Improving a minibinder against a Streptomyces MazG-like protein

The target was a MazG-like family protein from Streptomyces, and the sequence used may represent just one domain of it.

Target sequence: MDGATWDGVHKLRDWLDSEGQAAAGDVRLLRVLKIGEEFGEAAEAITGVLGANPRKGNSHDWQDVEKELSDVIVTAMVALATITTDAAKVLDERVEHLIVRARGEELPETGTSDGVHSSE

The site was mostly helical. It combined hydrophobic target residues (W15, L29, L30, V32 and L33) with acidic ones (E19, E37, E38, E41, E44, E68 and D71), and it also included K34, G36 and G40. The binder was a 72-residue protein with three helices.

Starting binder sequence: DPRRRLEEMVRKLDAKRARVVEEMRTSPDPAAVMRRYGVHIGREARELRRFVEENFDPDDPEIVRLVARFLI

A model of the two together, with the target as the first chain:
């Protein structure tokens, strides 16, 4: 994830802070809660893509899902940046951790289904 | 009166968000609280966006100050 994206996220956080979301602590909870709101929008977009109601006025396509998923991502980044001053580093370290775990889980050379697989 | 209706919609959303945050703070299972309310708040925020777009200049600074925290 590049620095321009994080710069934009920090500007959004700062702008939201200036608009009077005043209570410390509550702001962190509010911004985590907003992730659920955006996930709900993504879920509705998926419902529209699947054609659950082909007659409804809100038809959706995969571009709508892309927009709602992007809103989930940005909202989560704003929430993380509200919690820590090192949000980009926290995220990078988390991604690295998951890559290492996935690579270890993909190497069942001689093992059975015991969950951790490695060839020394 | 569109302005009065807008202020009512904003007050309703603020009040609902405040109740959900307080329930999360006191609940033994905050994730269940979030799951229950997250989607419903999103629908109301979408209705707010539509109402603003139909009735106001979305670039009016006074309108932006009222609604930005729900639409960004």
């Amino acid at each position: 994830m590049d620095g321009a994206t994080w710069d934009g996220v920090h500007k959004l956080r700062d702008w939201l802070d200036s608009e009077g979301q005043a209570a410390a602590g509550d702001v962190r909870l509010l911004r985590v809660l907003k992730i659920g709101e955006e996930f709900g929008e993504a879920a509705e977009a998926i419902t529209g893509v699947l054609g659950a109601n082909p007659r409804k006025g809100n038809s959706h396509d995969w571009q709508d899902v892309e927009k709602e998923l992007s809103d989930v991502i940005v909202t989560a980044m704003v929430a993380l940046a509200t919690i820590t001053t090192d949000a980009a580093k926290v995220l990078d370290e988390r991604v690295e951790h998951l890559i290492v775990r996935a690579r270890g889980e993909e190497l069942p050379e001689t093992g059975t289904s015991d969950g951790v697989h490695s060839s020394e | 009166d569109p302005r009065r209706r807008l202020e009512e919609m904003v007050r309703k959303l603020d009040a609902k968000r405040a109740r959900v945050v307080e329930e999360m703070r006191t609940s033994p299972d905050p994730a269940a609280v979030m799951r229950r309310y997250g989607v419903h708040i999103g629908r109301e925020a979408r209705e707010l966006r539509r109402f603003v777009e139909e009735n106001f200049d979305p670039d009016d600074p006074e309108i932006v100050r009222l609604v930005a925290r729900f639409l960004i």

All structures and binding outcomes here came from a predictive model, and none was measured in an experiment. Each variant was made from the parent sequence, meaning the best design up to that point, and compared with it. Mutated positions always refer to the binder.

1. When A to S at position 45 and A to L at position 68 were introduced, predicted binding improved. In helix 2, A45 had lacked a stable contact, whereas S45 hydrogen-bonded to target E37. In helix 3, L68 lay against target W15 as alanine had, offering the ring a larger hydrophobic surface. Either mutation could have supplied the gain, and both entered the parent sequence.

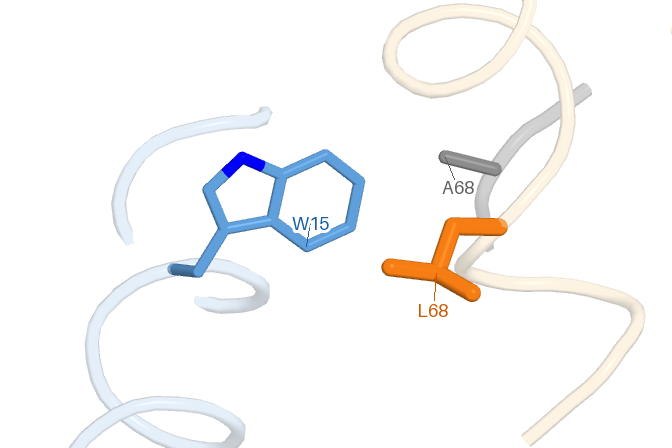
A to L at position 68 beside target W15, with the old side chain in gray, the new one in orange and the target residue in blue. Only one of the repeated predictions is pictured each time, with dashes for its possible hydrogen bonds; the description keeps to bonds found in a majority of the models.

2. There was reason to expect that A to M at position 18 with R to D at position 69 made binding much weaker. Binder A18 had rested against target A24, and binder R69 against target Q21, but the variant could not be placed reliably. Crowding by methionine or repulsion between aspartate and target E19 might have been responsible. Neither mutation was kept.

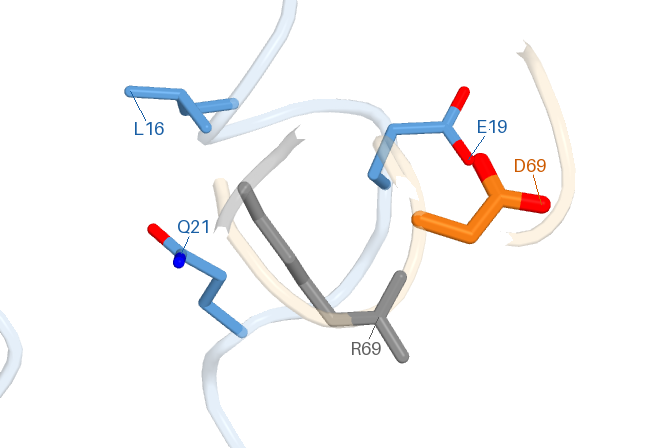
R to D at position 69, overlaid on the parent's pose near target L16, E19 and Q21.

3. All told, the variant with S to Q at position 45 and R to Y at position 46 was predicted to bind far more weakly. The serine had hydrogen-bonded to target E37, and the arginine had formed a salt bridge with target E41. No convincing complex emerged, perhaps because a positive charge was lost opposite these acids. The pair was discarded.

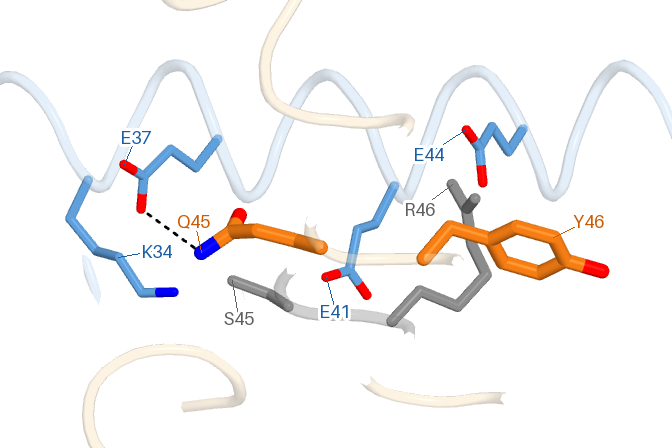
S to Q at position 45 and R to Y at position 46, with target K34, E37, E41 and E44.

4. When V to A at position 21 and R to F at position 36 were introduced, modelled binding declined. V21 in helix 1 had nestled against target D26, L29 and L30, while binder R36 had no lasting partner. The variant's placement was uncertain, so lost hydrophobic packing was only a plausible explanation. The parent sequence stood.

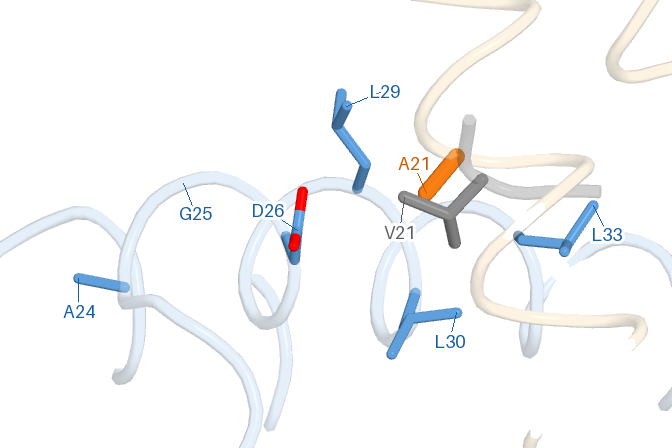
V to A at position 21 among target D26, L29, L30 and L33.

5. The mutation A to K at position 18 was expected to make binding weaker. Alanine had sat against A24 in a target loop, and with lysine the binder found no dependable pose. This suggested that a long side chain fitted poorly there, and alanine was retained.

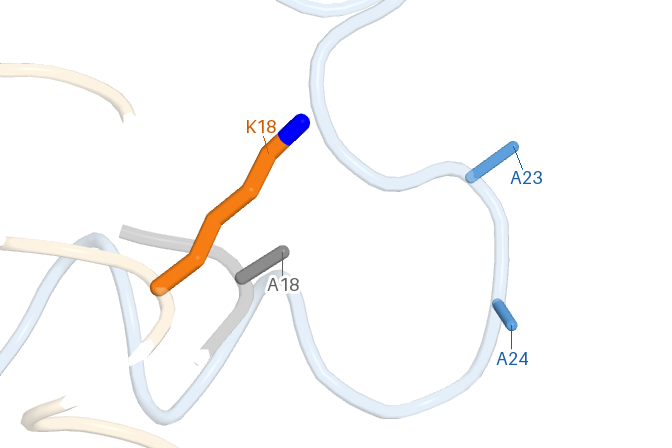
A to K at position 18 next to target A23 and A24.

6. Overall, the variant with R to K at position 46 was computed to bind about as well as its parent. Arginine had paired with target E41, whereas lysine formed a salt bridge with target E44. Either positive side chain apparently suited this acidic stretch, and the parent sequence kept arginine.

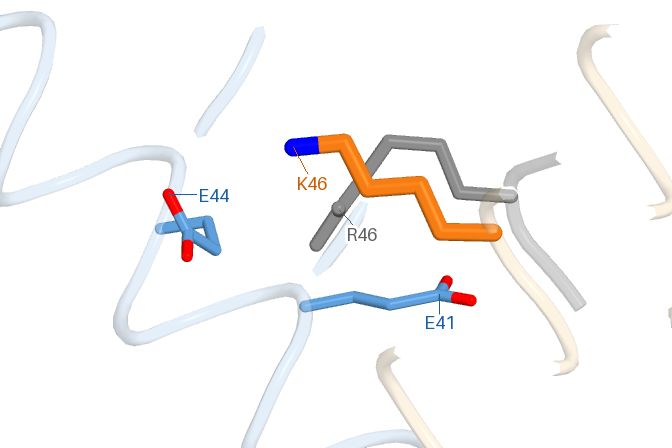
R to K at position 46 with target E41 and E44.

7. When G to A at position 38 and L to K at position 71 were introduced, predicted binding improved. Binder G38 had made no stable contact, but alanine's methyl group settled against target G36. Binder L71 had only grazed target K34 and E38, while lysine formed salt bridges with target E38, E68 and D71. Both the close fit and the charge pairing could have helped, and the mutations were carried forward together.

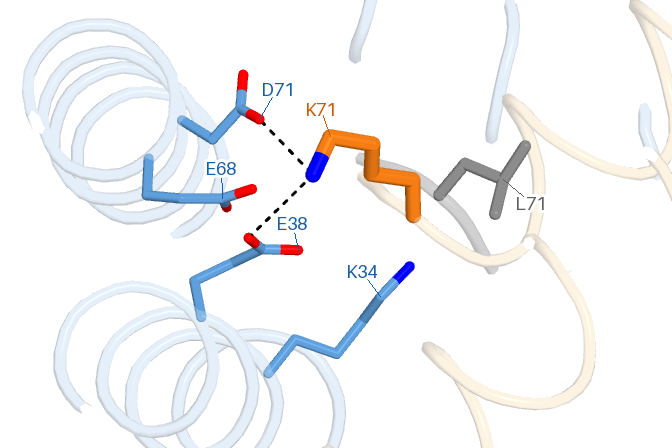
L to K at position 71 with target K34, E38, E68 and D71.

8. There was reason to expect that M to I at position 34 made binding stronger. This helix 2 methionine had lain against target V32 and L33, yet isoleucine only brushed V32. The contacts therefore did not explain the gain. Isoleucine joined the parent sequence.

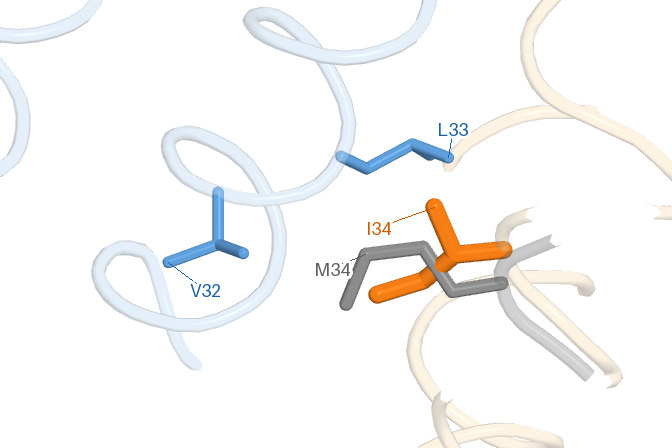
M to I at position 34 near target V32 and L33.

9. All told, the variant with T to R at position 26 was predicted to bind much like its parent. Neither side chain engaged the target consistently from this helix 1 position, so the added charge had no evident partner. It was not adopted.

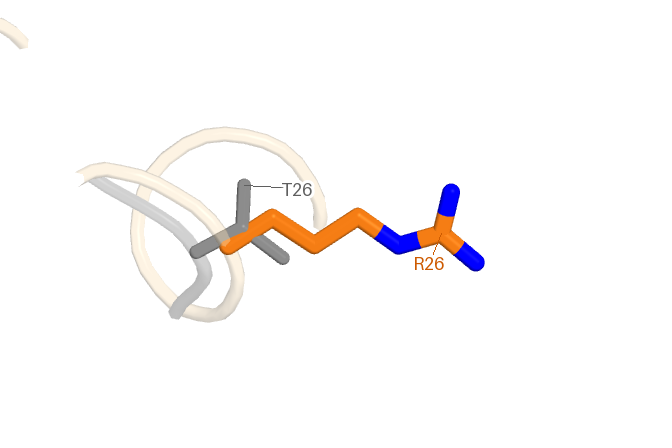
T to R at position 26, with no target residue near enough to draw.

10. When V to L at position 39 was introduced, computed binding fell sharply. Valine in helix 2 had fitted against target G40, and leucine lost that contact. Glycine leaves a helix backbone exposed, and the shorter valine probably matched this shallow surface better. Valine stayed.

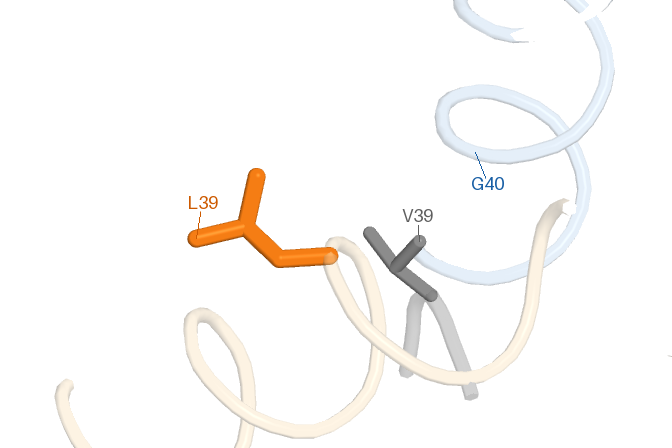
V to L at position 39 opposite target G40.

11. Together, R to Q at position 17 and G to A at position 42 were expected to make binding weaker. Glutamine preserved helix 1's contact with target L30 but replaced the salt bridge to target E37 with a hydrogen bond. Binder A42 pressed against that same glutamate, which glycine had only skimmed. The lost charge pairing was a likely cause, though this variant could not separate the mutations. Both were dropped.

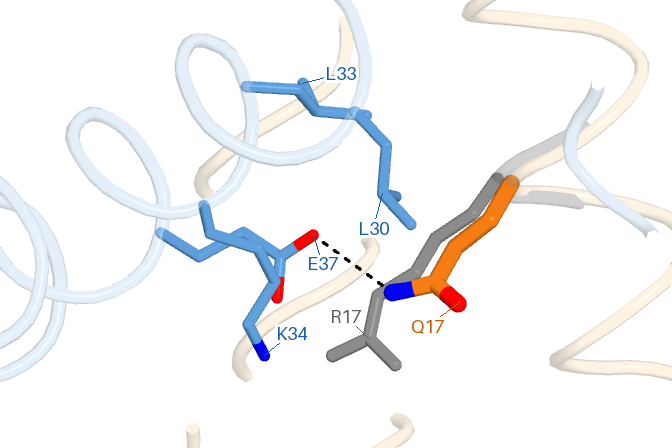
R to Q at position 17 with target L30, L33, K34 and E37.

12. Overall, the variant with A to V at position 18 and F to W at position 70 was modelled as binding far more weakly. Valine, like alanine in this parent, hardly reached target A24. Tryptophan made a backbone hydrogen bond to target K34, which phenylalanine had merely brushed. The contacts gave no clear reason for the decline, although both mutations added bulk. The parent sequence was unchanged.

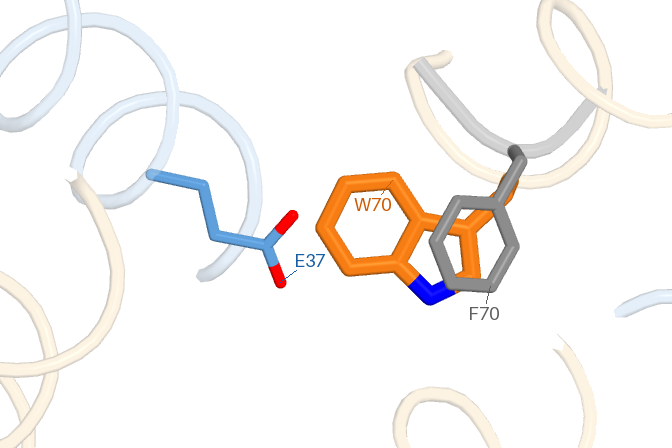
F to W at position 70 near target E37.

13. When V to S at position 67 and F to Q at position 70 were introduced, predicted binding improved. Position 67 had no stable contact before or after, while binder Q70 gained a backbone hydrogen bond to target K34. Elsewhere, binder R17 reached target L33, and binder R46 regained its salt bridge with target E41. Tryptophan had also made the backbone bond, so that bond alone might not explain the gain. Both mutations were kept.

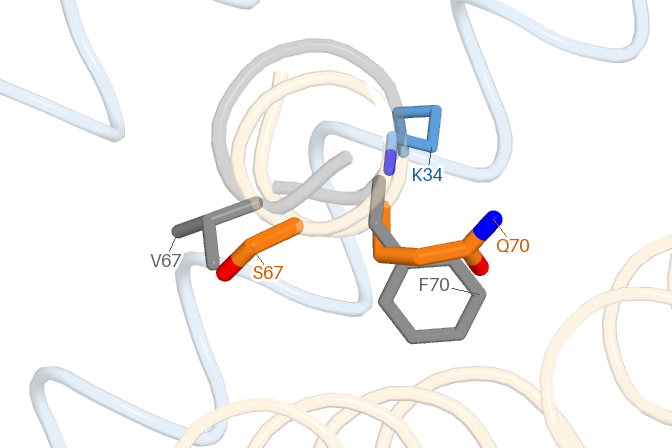
V to S at position 67 and F to Q at position 70, with target K34.

14. There was reason to expect that R to Q at position 17 with N to H at position 55 made binding weaker. Arginine had stretched along target L30, L33 and K34 and formed a salt bridge with E37. Glutamine managed only the L30 contact and a hydrogen bond to E37. Position 55 had no lasting contact in either form, which pointed toward position 17 as the cause. Neither mutation was retained.

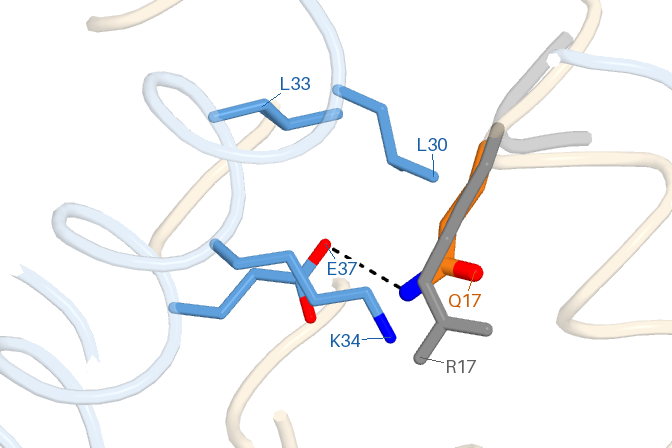
R to Q at position 17 beside target L30, L33, K34 and E37.

15. All told, the variant with D to S at position 1 and R to G at position 35 was predicted to bind about the same. Neither position held on to the target before or after. Target E41 switched its salt bridge from binder R46 to binder K71, possibly an even trade. The parent sequence stood.

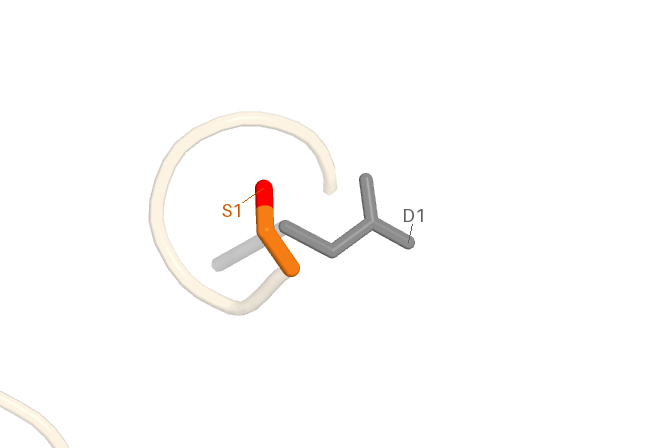
D to S at position 1, with no target residue within drawing range.

16. When R to Q at position 17 was introduced alone, modelled binding declined steeply. Contacts with target L33 and K34 disappeared, and the salt bridge to target E37 again became a hydrogen bond. Isolating the mutation suggested that arginine's reach and charge outweighed any repulsion from the positive target K34. Arginine stayed.

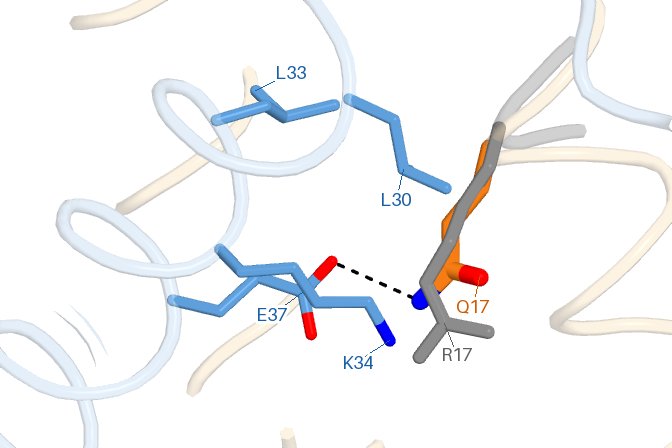
R to Q at position 17 facing target L30, L33, K34 and E37.

17. The combination of F to L at position 56 and V to A at position 64 was expected to make binding neither stronger nor weaker. These positions, in a loop and helix 3 respectively, made no stable target contact in either design, which probably explained their tolerance. The variant was not carried forward.

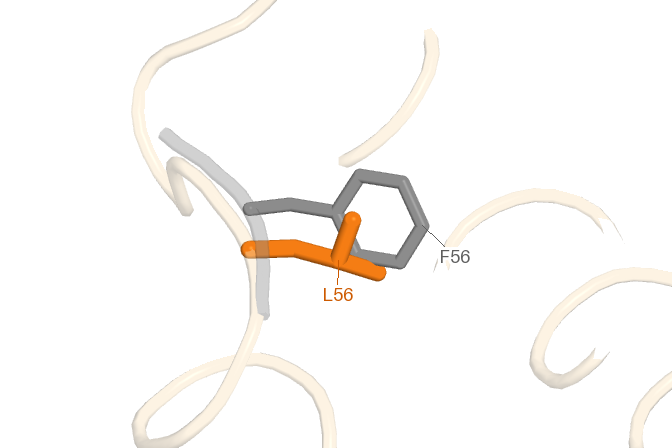
F to L at position 56, with no target residue close enough to show.

18. Overall, the variant with I to S at position 34 and L to Y at position 68 was predicted to bind far more weakly. Isoleucine had lightly touched target V32 and leucine had leaned on target W15, but the variant yielded no trustworthy complex. Serine may have been too polar or tyrosine too bulky. Both were rejected.

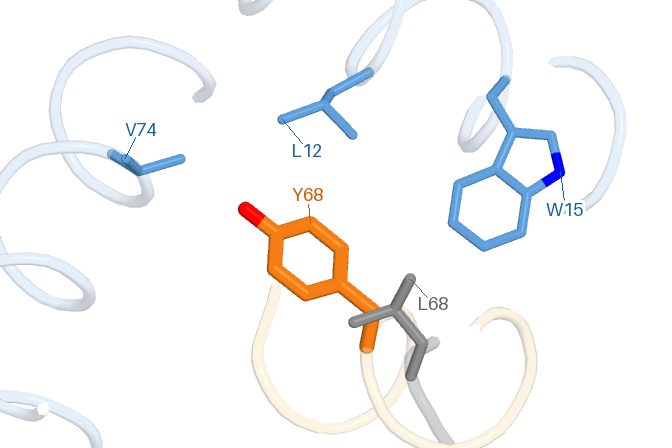
L to Y at position 68 with target L12, W15 and V74.

The best design was variant 13, which had a confidently modelled interface and was predicted to bind far better than the starting binder. It carried the new residues I34, A38, S45, S67, L68, Q70 and K71.

Final binder sequence: DPRRRLEEMVRKLDAKRARVVEEMRTSPDPAAVIRRYAVHIGRESRELRRFVEENFDPDDPEIVRLSLRQKI

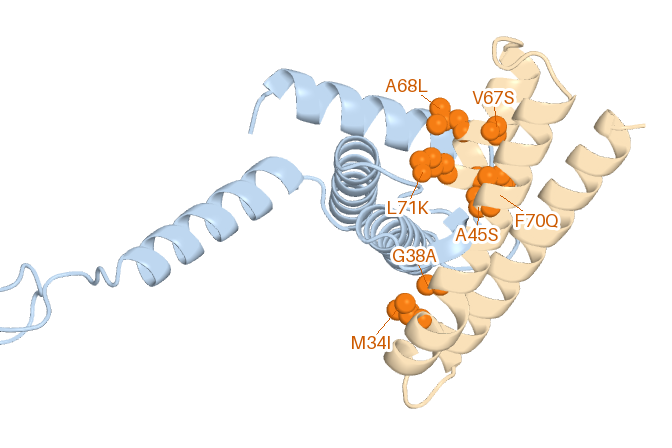
The whole final complex, with the target in pale blue, the binder in pale orange and side chains that differ from the start as orange spheres.

Against this target, the predictions favored positive side chains that could reach its acids. Binder R17 paired with target E37, R43 with target E44, R46 with target E41, R65 with target E19, and K71 with target E38, E68 and D71. Arginine at position 17 had the most direct support, while lysine served about equally at position 46.

They also favored well-fitted hydrophobic packing. Binder V20, V21 and M24 covered the target's L29, L30 and L33 patch, the compact binder A38 and V39 faced target G36 and G40, and binder L68 met target W15. Isoleucine was preferred to methionine at position 34. The polar binder residues S45, S67 and Q70 were favored only as parts of pairs, and the S45 hydrogen bond was not among the final contacts.

The single mutations that the predictions argued against were glutamine at position 17, lysine at 18 and leucine at 39. With less certainty, because they were tested in pairs, the predictions also disfavored other larger residues at 18, alanine at 21, serine at 34, glutamine at 45, aspartate at 69, tyrosine at 46 or 68, and tryptophan at 70.